Changing a minibinder against a HicB family antitoxin

The target is a Dysosmobacter HicB family antitoxin, possibly a single domain of it: MGTKKITLRIPENDYAIIEHKALESHLSLNQYLIRCGCDNGVGGARHLTDLMGRLGRLYDTTQRAKELPQLKEDVFQWRDDTMALIERMA

The starting binder has 91 residues: SDEDDKKLMAKQIKDMLEIIKEWIRELIASKDESKESKLKSMRIIKAIVRILEMILNKVFPKDDKDPDVIKARKNLKEVHELMEEFKRKFN

Folding the sequences together gives this model.
């Protein structure tokens, strides 16, 4: 089991806030940052990740429905547009 | 069968809209997330809601009695209400 070393450049005001929060949690700065990155991610990443999987499954279901050919085309175009939007904002 | 697939779509849409409601509530309540990050998340939410609403309206009659369809439409209405609340507070 190994560790990786990284160097971070943190603005002084942000550093003070993060340091205070780590202290309140009884964690070192390293442990606090690791916990936040592993547990929560950035903003709505948890919800987006869940929704992306569900969108894939919904897409598959719409493509199986034989009696709704116009739906298949509309959903195909939507998938490409929505995926492009998500990639630009990541 | 196509009927089984339609029932599955209704459940999938219902469940996704429940997650979206939770996400919007978190965006509204969050003290630590920047306004810029919240607005980016809302743009993604709007895109997803747009397609869910399109599928719901194209596949199911407005008077469909399937419990999952009824719940999906209720969830969609609540999502729109939450989006308006977000707009009033952050836009």
């Amino acid at each position: 089991m190994g560790t990786k070393k990284i160097t971070l450049r943190i603005p002084e005001n942000d550093y003070a806030i993060i340091e205070h929060k780590a202290l309140e949690s009884h964690l070192s700065l390293n442990q606090y940052l690791i916990r936040c990155g592993c547990d929560n991610g950035v903003g709505g990443a948890r919800h987006l990740t869940d929704l992306m999987g569900r969108l894939g499954r919904l897409y598959d279901t719409t493509q199986r429905a034989k009696e709704l050919p116009q739906l298949k085309e509309d959903v195909f175009q939507w998938r490409d547009d929505t995926m492009a939007l998500i990639e630009r904002m990541a | 069968s196509d009927e089984d697939d339609k029932k599955l779509m209704a459940k999938q849409i219902k469940d996704m809209l429940e997650i979206i409601k939770e996400w919007i509530r978190e965006l509204i309540a969050s003290k630590d997330e920047s306004k810029e990050s919240k607005l980016k998340s809302m743009r993604i939410i709007k895109a997803i809601v747009r397609i869910l609403e399109m599928i719901l309206n194209k596949v199911f009659p407005k008077d469909d009695k399937d419990p999952d369809v009824i719940k999906a439409r209720k969830n969609l209405k609540e999502v729109h209400e939450l989006m308006e609340e977000f707009k009033r507070k952050f836009n």

The site is mostly helical, with a hydrophobic stretch including target L48, L51, L55, L58, V75, W78 and I86, flanked by charged R46, R54, R64 and D74. The binder meets it with helices 1 and 2. All structures and outcomes here are computed, and no binding has been measured. Each design changes the best design so far and is compared with it.

1. Q: Binder L8 rests on target T61, binder E26 pairs with target R46 and H47, and binder I48 lies against target L51 and L55. What does L8E/E26I/I48E do to affinity? A: It sharply reduces predicted affinity, and no reliable pose emerges. Burying a charge among leucines at position 48 is a plausible cause, though this design cannot separate the changes.

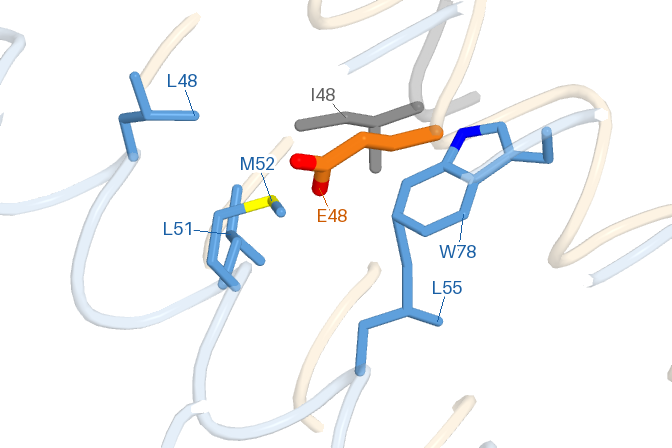
I48E near target L48, L51, L55 and W78, with the old side chain gray, the new one orange and target residues blue. These views use one predicted model apiece and draw its polar contacts as dashes; the text follows the consensus of the predictions, so the two can differ.

2. Q: Would L8E alone, replacing the leucine on target T61, destabilise the complex? A: No, predicted stability stays about the same. The glutamate only grazes T61, so that contact seems dispensable, and L8E alone does not account for design 1.

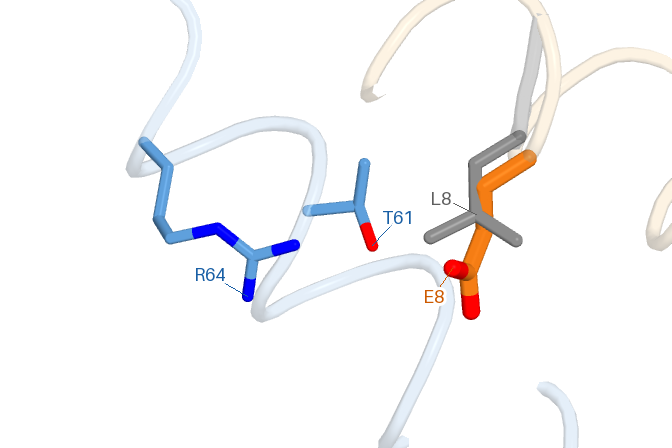
L8E beside target T61 and R64.

3. Q: Binder Q12 touches target L58 and hydrogen-bonds to T61, binder I19 meets target L51 and R54, and binder I44 meets target L48, I86 and M89. Is Q12E/I19A/I44L positive, negative or null for affinity? A: Negative, by prediction. E12 trades its contacts for a salt bridge to target R57, A19 hardly reaches target L51, and L44 swaps target M89 for L85. Lost packing may outweigh the new charge pair, but no change is isolated.

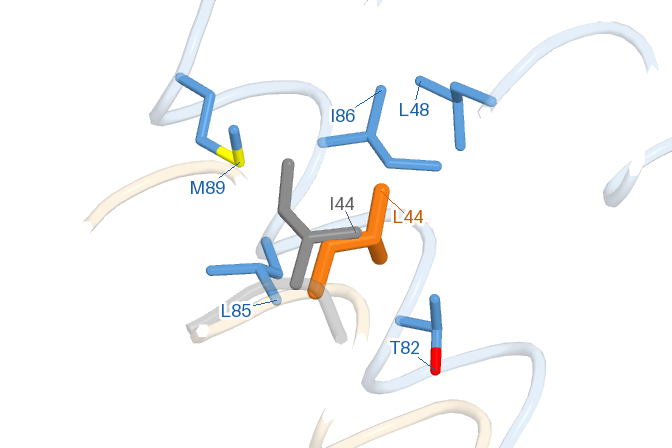
I44L among target L48, L85, I86 and M89.

4. Q: Binder K65 sits in a loop without lasting target contact. Should K65E improve the binder? A: No, expect no meaningful change. The glutamate also finds no partner, probably being too distant for its charge to matter.

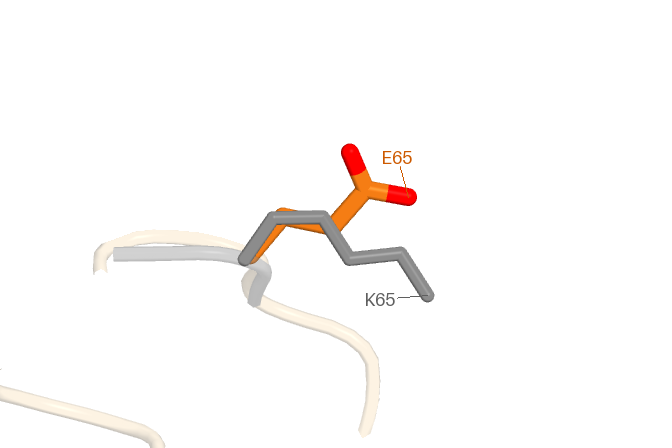
K65E, with no target residue close enough to draw.

5. Q: Binder D15, in helix 1, just brushes target R54. How does D15G affect binding? A: Predicted binding is unchanged. Glycine also brushes R54, suggesting that the aspartate adds little.

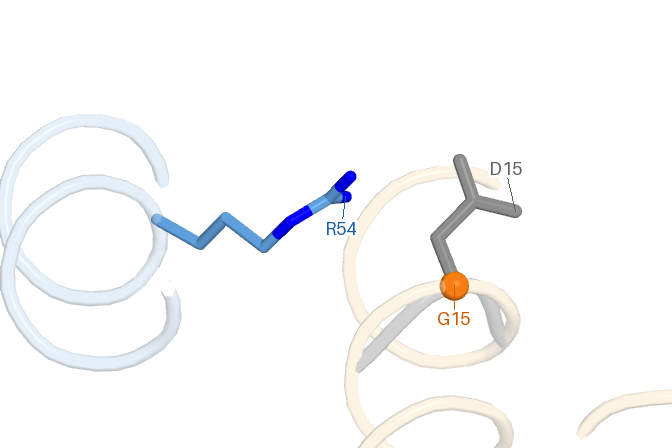
D15G near target R54, with the old binder overlaid on the new pose.

6. Q: Binder R43 touches target M89 and lies near the like charge of target R88. What does R43K do to affinity? A: It leaves predicted affinity alone. Lysine keeps the M89 contact and is no longer close to R88, so any repulsion was probably minor.

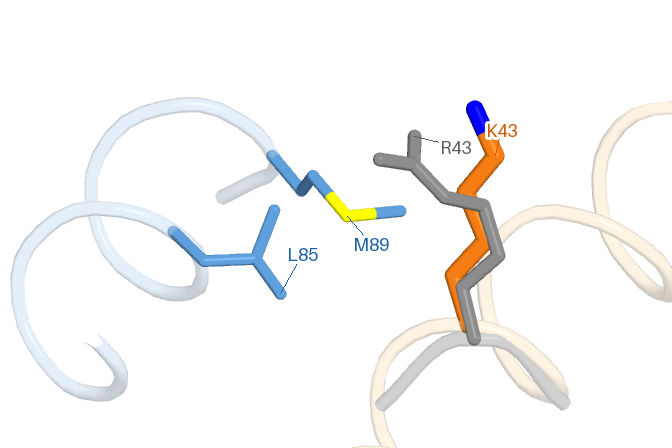
R43K beside target L85 and M89.

7. Q: Binder I20 leans on target L51. Would I20Y destabilise the complex? A: Yes, the model predicts a less stable complex. Tyrosine still touches target L51, but binder I48 loses its contact with that leucine. The bulky ring may crowd a closely fitted patch.

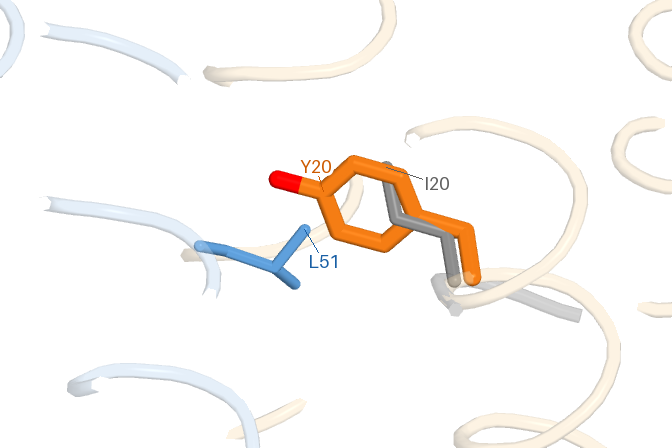
I20Y against target L51.

8. Q: Binder I20 touches target L51, binder E26 engages target R46 and H47, and binder I51 meets target V75 and W78. How does I20V/E26F/I51V rate for affinity? A: Null, most likely, in the prediction. V20 keeps its contact, V51 keeps only W78, and F26 gives up its polar partners to lie on target G43. The E26 salt bridge appears replaceable, although gains and losses could be cancelling.

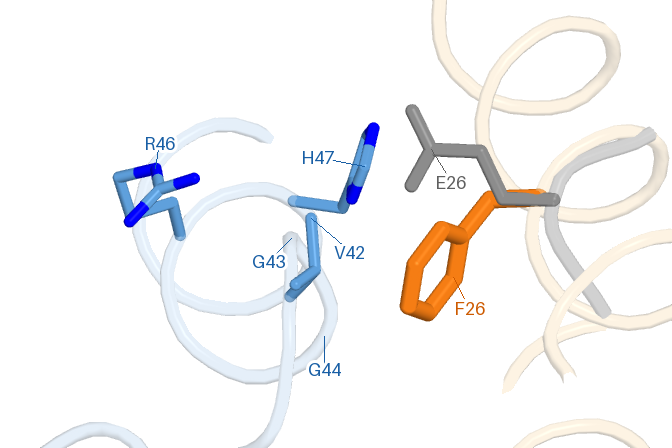
E26F near target G43, R46 and H47.

9. Q: Binder I55 sits against target L58 and V75. If we introduce I55E, should the binder improve? A: No, it is expected to perform about the same. Glutamate keeps L58, exchanges V75 for target L71 and hydrogen-bonds to target T62. That polar partner may offset the cost of placing a charge beside leucines.

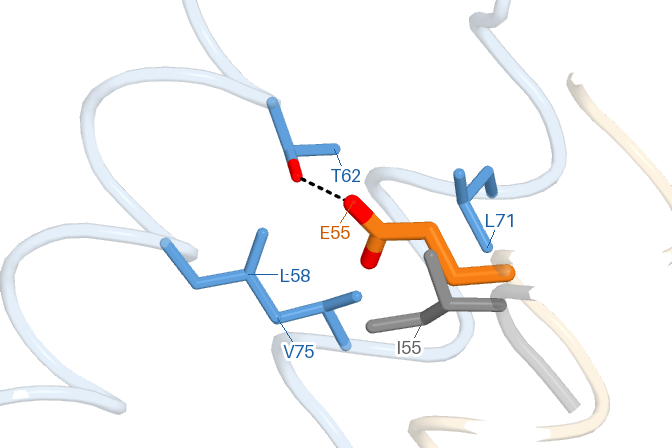
I55E among target L58, T62, L71 and V75.

10. Q: Binder D5 touches target T61 and forms a salt bridge with R64. What is the binding outcome of D5A? A: Computed binding is unchanged. Alanine only skims target T61, R64 and A65, so the salt bridge seems to bring little net benefit.

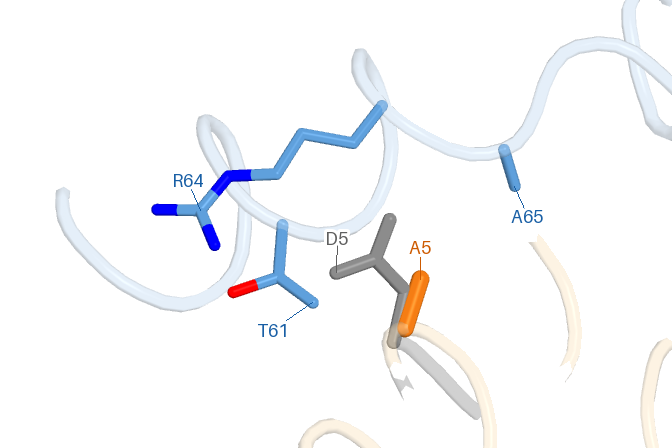
D5A near target T61, R64 and A65.

11. Q: Binder E22 pairs with target R46 and touches H47. What does E22D do to affinity? A: Predicted affinity holds steady. The shorter aspartate loses the salt bridge and scarcely reaches H47, suggesting another dispensable charge pair.

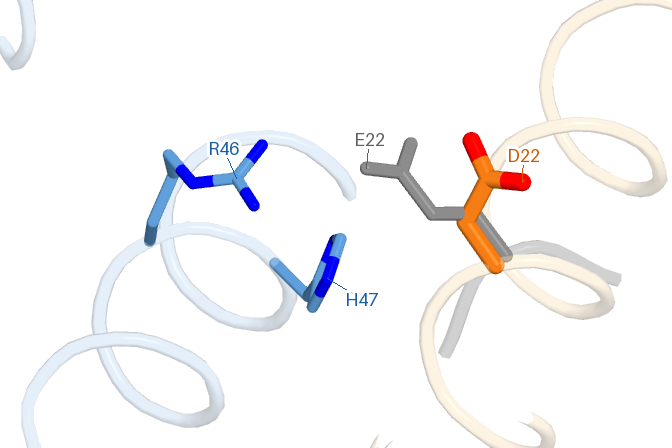
E22D near target R46 and H47.

12. Q: Binder I51, in helix 2, rests on target V75 and W78. Would I51L destabilise the complex? A: No, the complex is predicted to be stabilised, making this the best design so far. Leucine touches the same residues, so the contacts do not explain the gain. Its different branching may fit better or favor the helix.

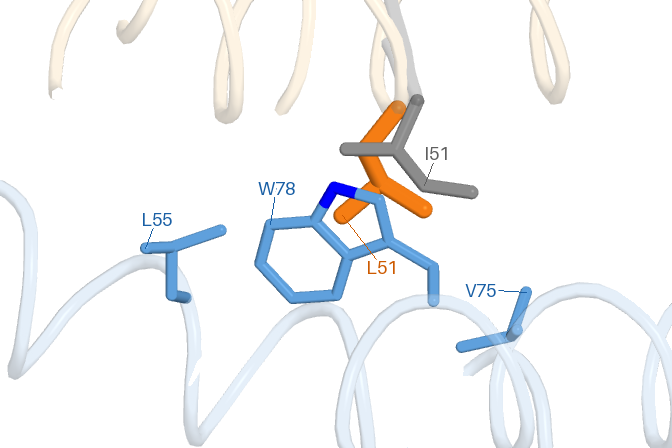
I51L beside target L55, V75 and W78.

13. Q: With I51L in place, how does D5Y, replacing the aspartate on target T61 and R64, rate for affinity? A: Most likely null, as modelled. Tyrosine lies against target T61, R64 and A65 without the salt bridge, perhaps an even trade.

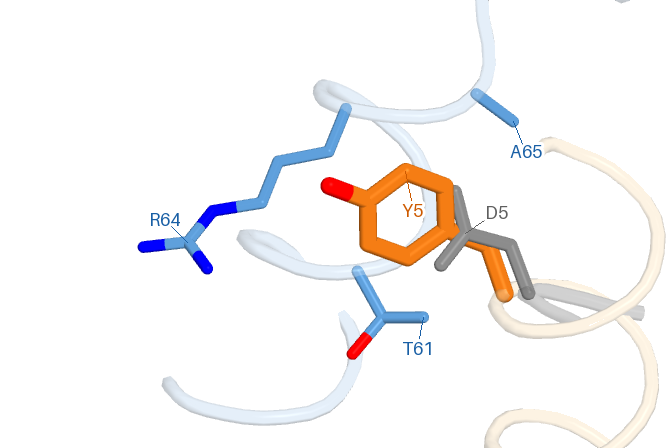
D5Y against target T61, R64 and A65.

14. Q: Binder I19 touches target L51 and R54, binder A47 has a backbone hydrogen bond with target W78, and binder N57 has no regular target partner. Should I19V/A47L/N57D improve the binder? A: Yes, improvement is expected, and all three changes carry forward. L47 keeps the hydrogen bond and adds packing against target T82, L85 and I86. V19 retains target L51, while D57 still has no partner. Filling hydrophobic space at 47 is the likeliest reason, but it is not tested alone.

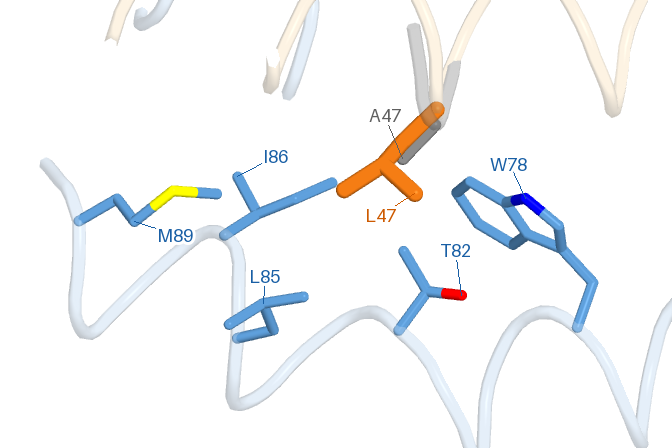
A47L among target W78, T82, L85 and I86.

15. Q: Binder K65 still has no persistent target contact. How does K65E affect binding in this background? A: Predicted binding is unchanged. Glutamate again makes no lasting contact, consistent with a loop position outside the interface.

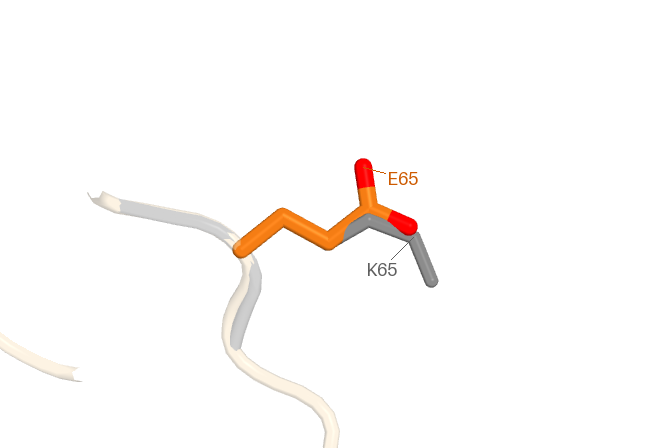
K65E, with the old binder overlaid on the new pose and no target residue near enough to draw.

16. Q: Binder D5 still touches target T61 and pairs with R64. What does D5V do to affinity? A: It raises predicted affinity and joins the best design so far. Valine nestles against target T61, R64 and A65. Tyrosine reached the same residues without benefit, so contacts alone do not explain this. A compact side chain larger than alanine may fit best, although those earlier designs had different backgrounds.

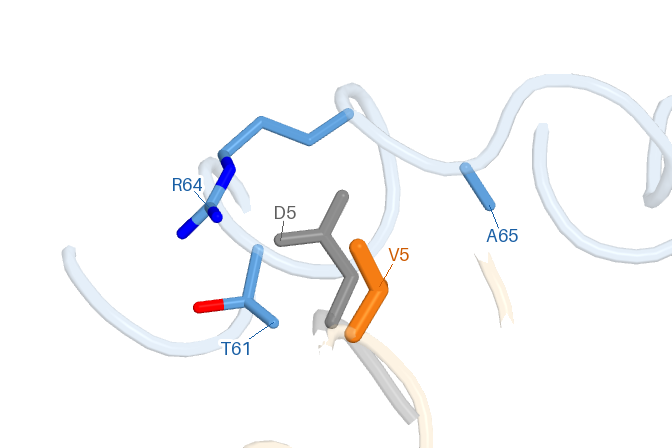
D5V against target T61, R64 and A65.

17. Q: Binder D15 makes only glancing contact with target R54. Would D15E destabilise the complex? A: No, modelled stability stays about the same. The longer glutamate forms a salt bridge with R54, but competition from water may leave such a pair worth little.

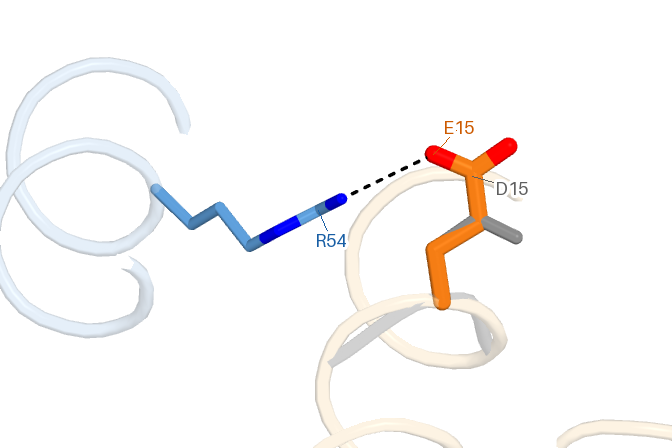
D15E beside target R54, with the old binder overlaid on the new pose.

18. Q: Binder R43 now only grazes target M89. Is R43Q positive, negative or null for affinity? A: Null, according to the prediction. Glutamine touches M89 just as lightly, suggesting that charge matters little here.

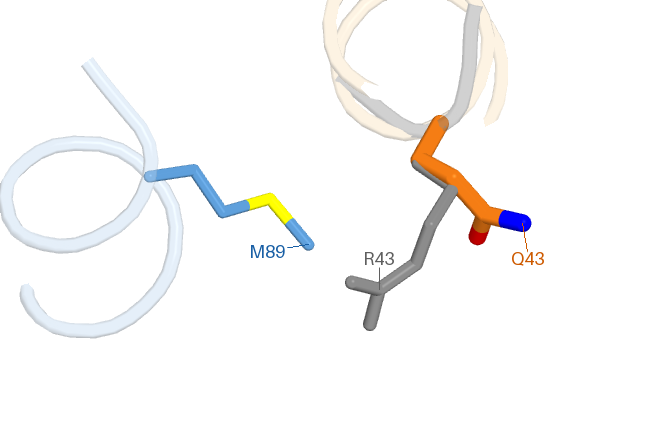
R43Q near target M89.

19. Q: Binder P67, in helix 3, has no consistent target contact. Should P67E improve the binder? A: No, expect essentially no difference. Glutamate likewise stays clear of the target, so it probably has little chance to contribute.

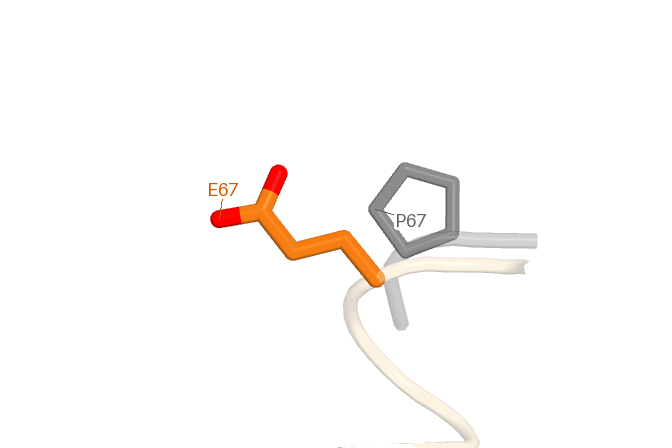
P67E, with no target residue within drawing range.

The best design overall is design 16, which carries D5V/I19V/A47L/I51L/N57D. It has a confidently modelled interface and is predicted to bind far better than the start: SDEDVKKLMAKQIKDMLEVIKEWIRELIASKDESKESKLKSMRIIKLIVRLLEMILDKVFPKDDKDPDVIKARKNLKEVHELMEEFKRKFN

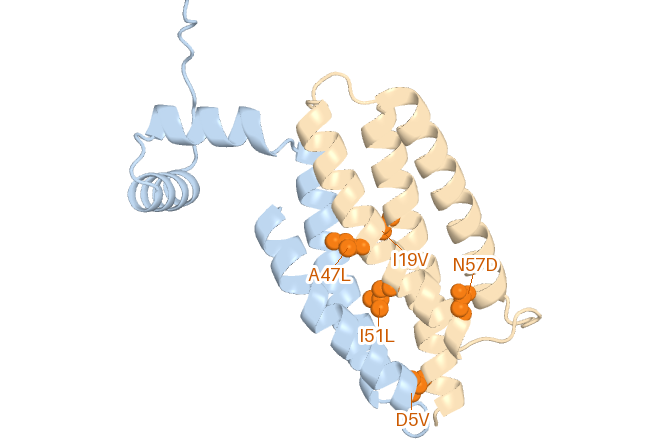
The final complex, with the target pale blue, the binder pale orange and side chains that differ from the start as orange spheres.

The predictions favor closely fitted hydrophobic side chains along both binding helices. Binder M9, M16, I20, W23, I44 and I48 cover the target surface around L48, L51, L55 and L58, although M9, M16 and W23 are never varied. Leucine is favored at binder position 51, against target V75 and W78, and valine at position 5, against target T61, R64 and A65. Leucine at 47, reaching target T82 and L85, also looks useful, though its evidence comes from a combined change.

Salt bridges at binder positions 5, 15 and 22 bring little predicted benefit, and positions 8, 43, 55, 65 and 67 tolerate the polar replacements tried. The predictions argue against tyrosine at binder position 20 and, less certainly because other changes accompany them, against a charge at 48 or trimming 19 to alanine.